# A nanobody against the GcrA cell cycle regulator

Target, GcrA from Syntrophobacteraceae: MTFEQLMEKLDALEARCPKLGHQVSFGYCRRENGNLPCSRTPACWQHRFHAEAVLRRLLTPEEWDAAFSKAPKPRVDSLLEAIEAAKTRRSASP

Starting nanobody: QVQLVESGGGVVQPGRSLRLSCAASGFTSSLYILGWYRQAPGKQRELVAYIGYLGTNTRYADSVKGRFTISRDNSKNTMYLQMNSLKPEDTAVYYCARLEGANLEADYWGQGTQVTVSS

Structure prediction before any mutation:
Amino acid sequence: MTFEQLMEKLDALEARCPKLGHQVSFGYCRRENGNLPCSRTPACWQHRFHAEAVLRRLLTPEEWDAAFSKAPKPRVDSLLEAIEAAKTRRSASP
Amino acid sequence: QVQLVESGGGVVQPGRSLRLSCAASGFTSSLYILGWYRQAPGKQRELVAYIGYLGTNTRYADSVKGRFTISRDNSKNTMYLQMNSLKPEDTAVYYCARLEGANLEADYWGQGTQVTVSS
């Protein structure tokens, strides 16, 4: 079985997402966060296959760190981040 | 059969531009990291740039930042390297490679295309 054939099968697997409350596919989960994996993807899928190994093969080091090294912050911290981001967008020029 | 074929190399004057293409076949490129390497005479092959499987994460060697742009079109199984403001030190054989995993290990290489920057 090629990696491509494996991914076709894995992407079609479904599980109940505790966040959404309904069935979702692995293909959805690994792209859910702005085309990056949901931070919970390894935990949700590891009992079915080596999800971490699959994701490490797909992602650059930077993509891995962006998806899994930064946990979602509490609501208070998220509000502060939104304020700081708004300030940055007002002053930043790409 | 996995194949990577570079094209777009040539001889150009300093300050000019070239665009390299890497046509991939025998695999689904959207599942792999792709990269450009170069090797000047008498030197080790060095990583120039790589691009994540979705086409949105890119990284560059310091020597080419701001001058080179890597991109990919997964519908065409093709990766590109736009090389602007070329300098004589960019003279090298340029190779595309398929990379696996966060270790950025190359498992397949193209045959290379020559880029020569001289007056």

The site centres on target residues R56 to E63, two helical stretches joined by a short loop at L59 and T60. Target E4, M7 and N35 also meet the binder's recognition loops, or CDRs. Numbering is sequential along each chain, with no antibody scheme, and residues are the binder's unless marked as the target's.

All structures and binding changes here come from computer prediction, not measurement. Each mutant is built on and compared with the current lead, initially the starting nanobody.

## CDR1 and CDR2 at target E4, T60 and E62

Q: What does I to K at position 33 do alongside Y to K at position 50?

A: The mutant comes out behind in the prediction. In the current lead, I33 and Y50 both rest on target T60, and Y50 also hydrogen-bonds to target E62. With two flexible, charged lysines, no reliable binding pose emerges, perhaps because that packing is lost.

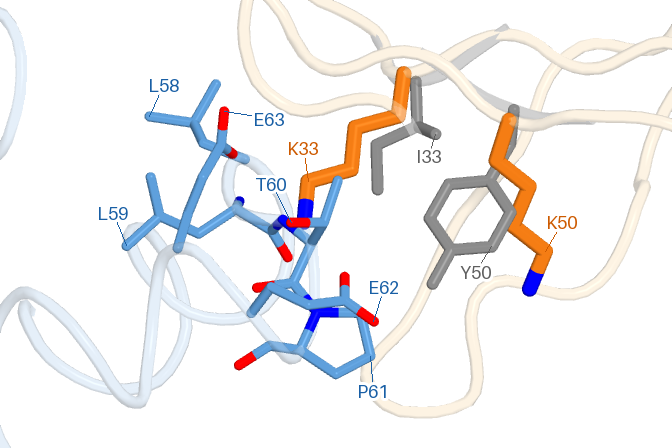
Positions 33 (I to K) and 50 (Y to K) overlaid on the earlier pose, with old side chains gray, new ones orange and target L58 to E63 blue. Each close-up shows one of several predicted models, with close polar atoms joined by dashes; the text goes by what most predictions agree on, which may be fewer bonds.

Q: How about Y to I at position 32 with R to H at position 59?

A: This pair falls far behind. Y32 hydrogen-bonds to target E4, and R59 forms a salt bridge with target E62. Isoleucine has no hydroxyl and histidine is mostly uncharged, so either substitution could explain why the mutant's placement is uncertain.

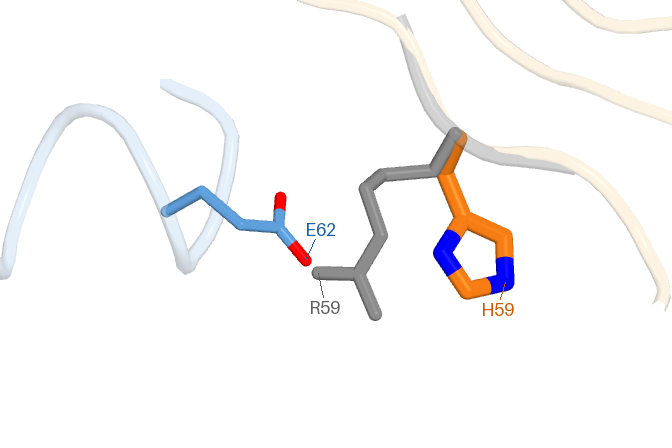
R to H at position 59 beside target E62, overlaid on the earlier pose.

Q: What follows from F to A at position 27 and Y to H at position 50?

A: The prediction puts this mutant far behind, with no settled pose. F27 only grazes target E4, whereas Y50 lies across target T60 and E62. Histidine's smaller ring may not span both, though losing F27 could also disturb CDR1.

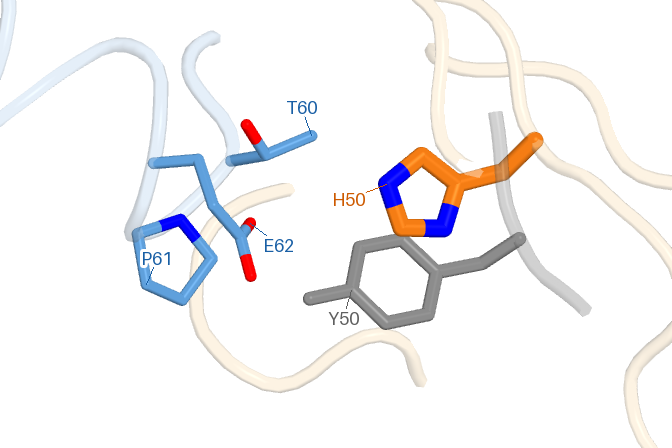
Y to H at position 50, with target T60, P61 and E62.

Q: And I to P at position 33 alone?

A: It comes out about level. Proline, also nonpolar, keeps the contact with target T60. The pose shifts, so that L104 gains contact with target T60 while A102 leaves target P61, changes that may offset each other. I33 stays.

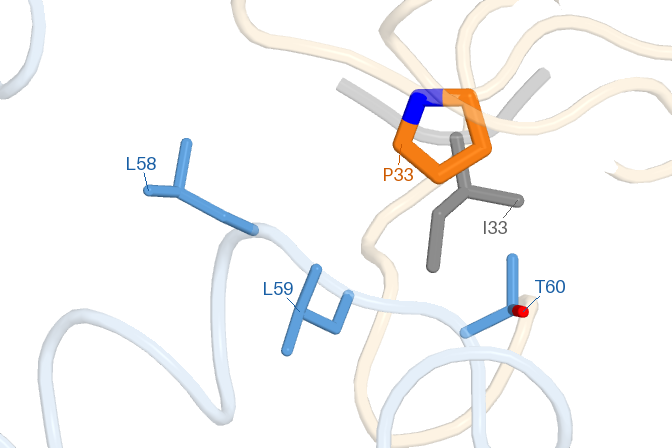
I to P at position 33, with target L58, L59 and T60.

## The three CDRs around target R56 to E63

Q: How does CDR3 take G to A at position 101 with L to N at position 104?

A: The mutant lands far behind and cannot be placed reliably. In the current lead, G101 hydrogen-bonds to target R57, backbone to backbone, and L104 leans on target P61. An added methyl may crowd the first contact, and a polar amide may suit the second poorly.

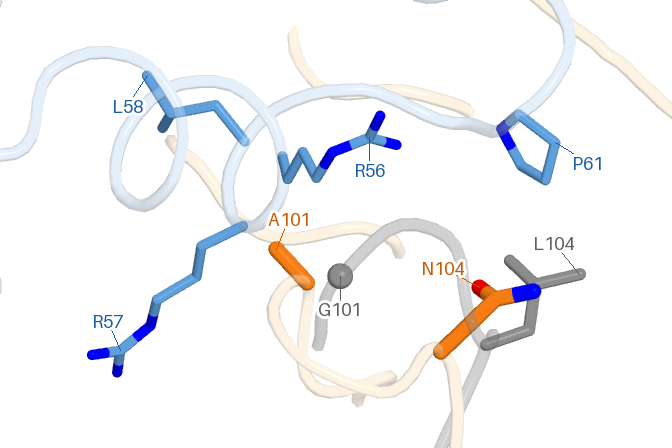
Positions 101 (G to A) and 104 (L to N) overlaid on the earlier pose, near target R57 and P61.

Q: How does CDR2 take N to T at position 57 with R to N at position 59?

A: This mutant comes out ahead and becomes the current lead. N57 hydrogen-bonds to target T60 and touches target E63; T57 packs against both and moves the hydrogen bond to E63. N59 swaps the salt bridge with target E62 for a hydrogen bond. Threonine's branched shape may fit more snugly, but neither substitution is tested alone.

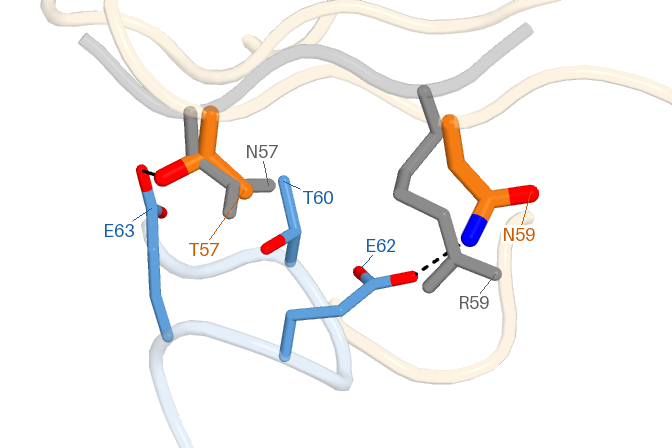
Positions 57 (N to T) and 59 (R to N), with target T60, E62 and E63.

Q: What happens in CDR1 with F to R at position 27 and L to D at position 31?

A: The result trails far behind, without a dependable pose. F27 is peripheral, but L31 nestles against target E4, M7 and L58. Aspartate would bring negative charge to a largely oily patch beside a glutamate, a plausible mismatch.

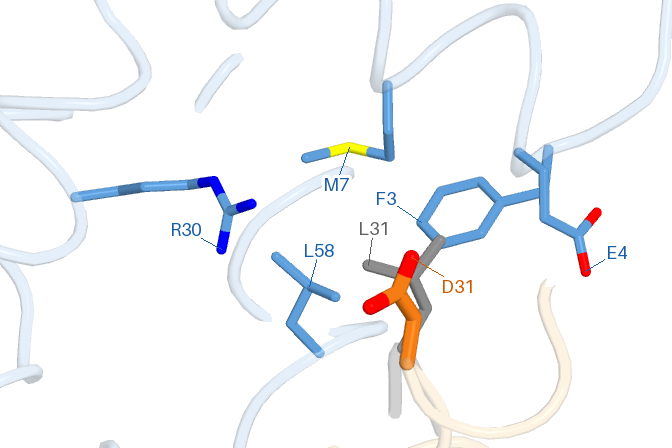
L to D at position 31 overlaid on the earlier pose, near target F3, E4, M7 and L58.

Q: Where does Y to I at position 50 rank by itself?

A: Far behind in the prediction, which finds no convincing placement. Isoleucine is hydrophobic but lacks the ring lying on target T60 and E62 and the hydroxyl that can bond to the glutamate. Nonpolar bulk alone appears insufficient.

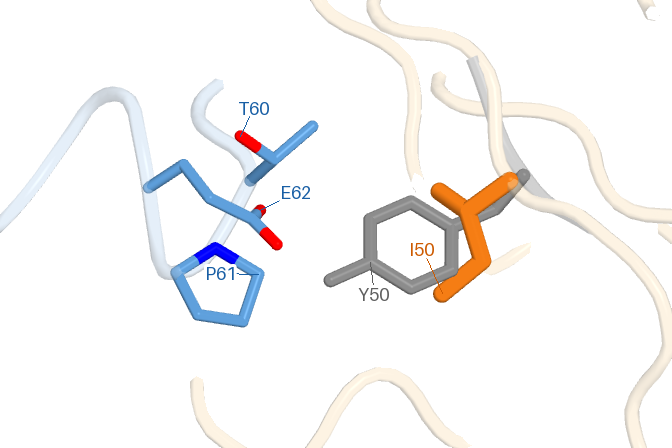
Y to I at position 50 overlaid on the earlier pose, near target T60, P61 and E62.

Q: What about N to Y at position 59 with G to W at position 101?

A: Together they drop far behind, leaving the pose unresolved. Large rings replace N59, which hydrogen-bonds to target E62, and G101, which meets the backbone of target R57. Crowding at either place could be responsible.

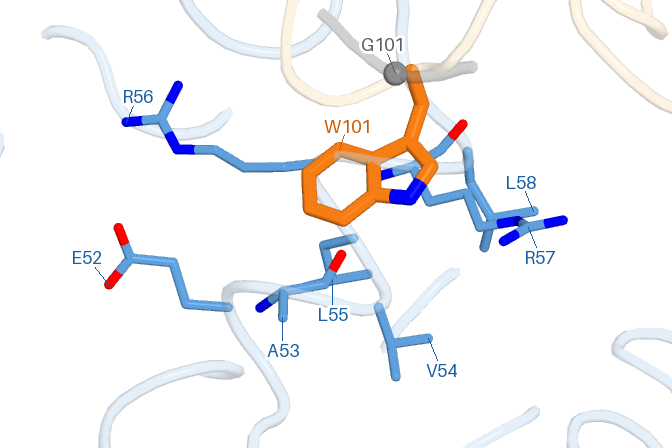
G to W at position 101 overlaid on the earlier pose, beside target E52 to L58.

Q: How do T to H at position 57 and N to G at position 59 fare?

A: They come out far behind, with no trustworthy pose. T57 and N59 hydrogen-bond to target E63 and E62, respectively. Histidine may be too bulky to stand in for threonine, and glycine offers the glutamate no side chain.

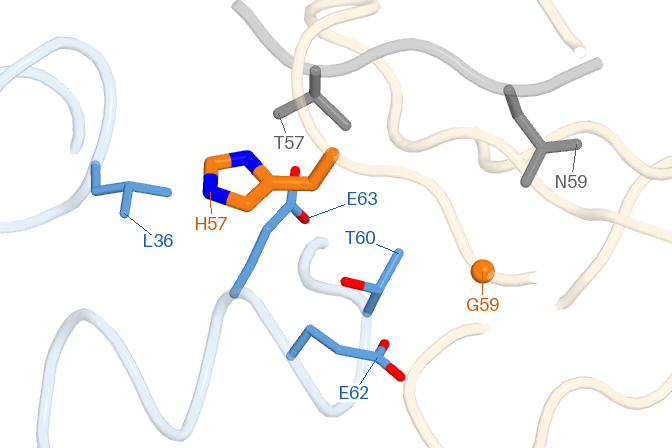
Positions 57 (T to H) and 59 (N to G), with target T60, E62 and E63.

Q: And N to R at position 59 with N to T at position 103?

A: The prediction places this pair ahead, and both join T57 in the current lead. R59 regains its salt bridge with target E62, while position 103 in CDR3 makes no lasting target contact before or after. Charge pairing is a likely explanation, although T103 could contribute indirectly.

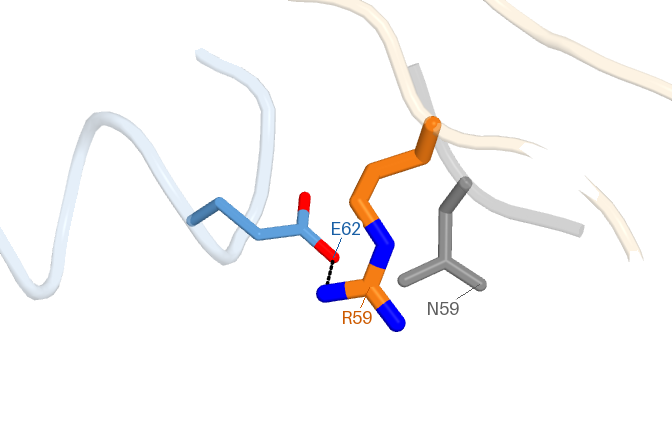
N to R at position 59, beside target E62.

Q: What comes of Y to R at position 50 with G to N at position 101?

A: The mutant ends up far behind, its placement unclear. Arginine could in principle pair with target E62, but it gives up tyrosine's ring against target T60. Asparagine meanwhile adds bulk where G101 bonds to target R57.

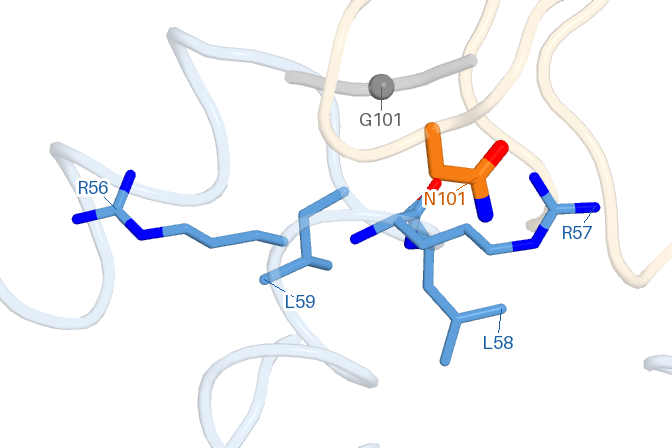
G to N at position 101 in the double mutant, overlaid on the earlier pose near target R56 to L59.

Q: What does G to N at position 101 do alone?

A: It too falls far behind, so this substitution suffices to unsettle the pose. Asparagine has the backbone groups to bond with target R57, which suggests that the difficulty is room, or a backbone bend that glycine adopts more easily.

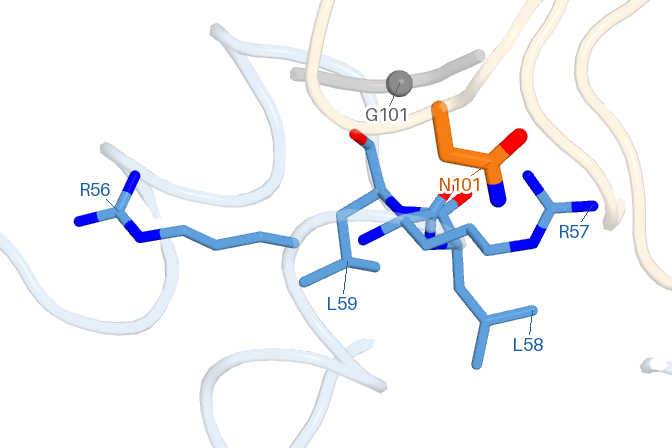
G to N at position 101 alone, overlaid on the earlier pose near target R56 to L59.

## Beside the target's L59–T60 loop and its flanks

Q: How does I to V at position 33 in CDR1 compare?

A: Valine comes out ahead and is carried forward. One carbon smaller, it sits against target T60 just as isoleucine does, so the contacts do not explain the gain.

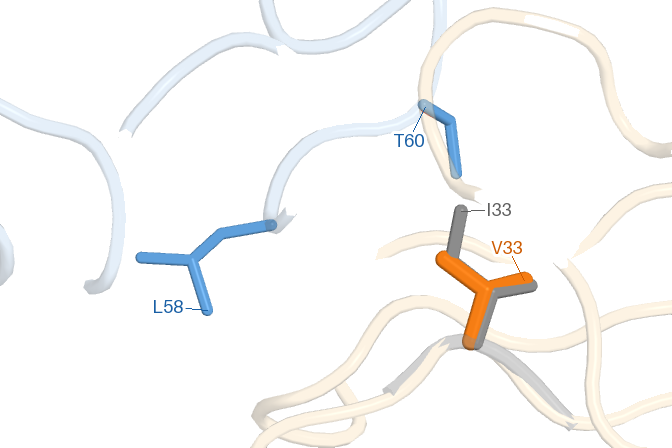
I to V at position 33 near target L58 and T60, with the old binder overlaid on the new pose.

Q: What about G to M at position 101 with T to E at position 103?

A: This combination ranks far behind, and no firm pose is found. Methionine may obstruct the backbone approach to target R57, in keeping with the other replacements of G101. T103 has no steady target partner, and the effect of a charge there cannot be separated out.

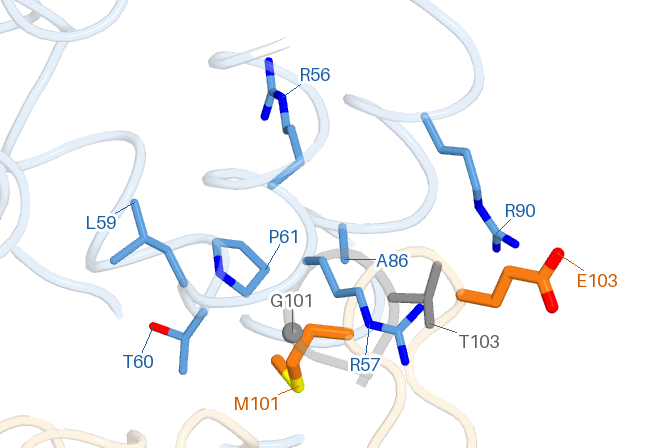
Positions 101 (G to M) and 103 (T to E) overlaid on the earlier pose, near target R56, R57, P61 and R90.

Q: What does Y to V at position 53 do in CDR2?

A: It comes out behind. Y53, which touches target L59 in the starting design, hydrogen-bonds to target R30 and rests on target L58 in the current lead. Valine only brushes that leucine, and neighbouring L54 loses contact with target R31. The position seems to need tyrosine's reach.

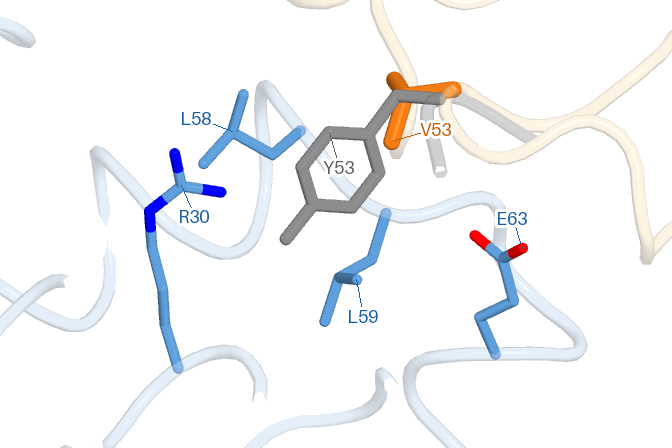
Y to V at position 53, with target R30, L58, L59 and E63.

## The whole interface

The best design overall: QVQLVESGGGVVQPGRSLRLSCAASGFTSSLYVLGWYRQAPGKQRELVAYIGYLGTTTRYADSVKGRFTISRDNSKNTMYLQMNSLKPEDTAVYYCARLEGATLEADYWGQGTQVTVSS

It carries I to V at position 33, N to T at position 57 and N to T at position 103. It comes out far ahead of the start in the prediction, with moderate confidence in the modelled interface.

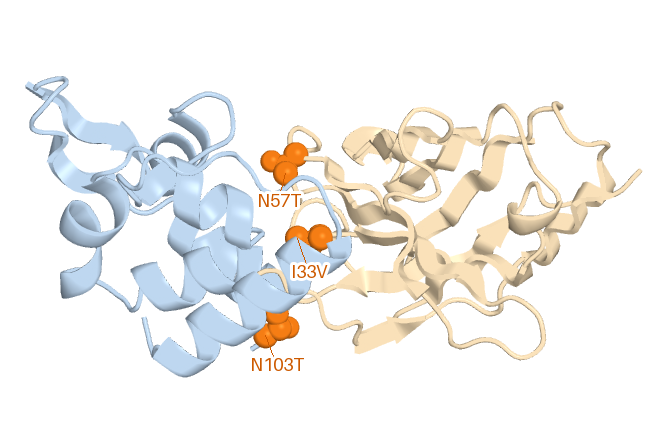
The final complex, with the target pale blue, the binder pale orange and side chains that differ from the start as orange spheres.

The predictions favor glycine at position 101, where it and A102 bond to the backbone of target R57 and R56. They favor tyrosine at position 50, across target T60 and E62, and at position 53, reaching target R30 and L58. Position 33 suits a compact nonpolar side chain against target T60, with valine the best of those tried.

Paired substitutions give less direct support for threonine at 57 and arginine at 59, facing acidic target E63 and E62. The same holds for L31 on target M7 and L58, Y32 at target E4 and L104 on target P61. The changes to avoid are adding a side chain at 101, replacing either CDR2 tyrosine and, more tentatively, putting charged or polar groups in place of the nonpolar contacts.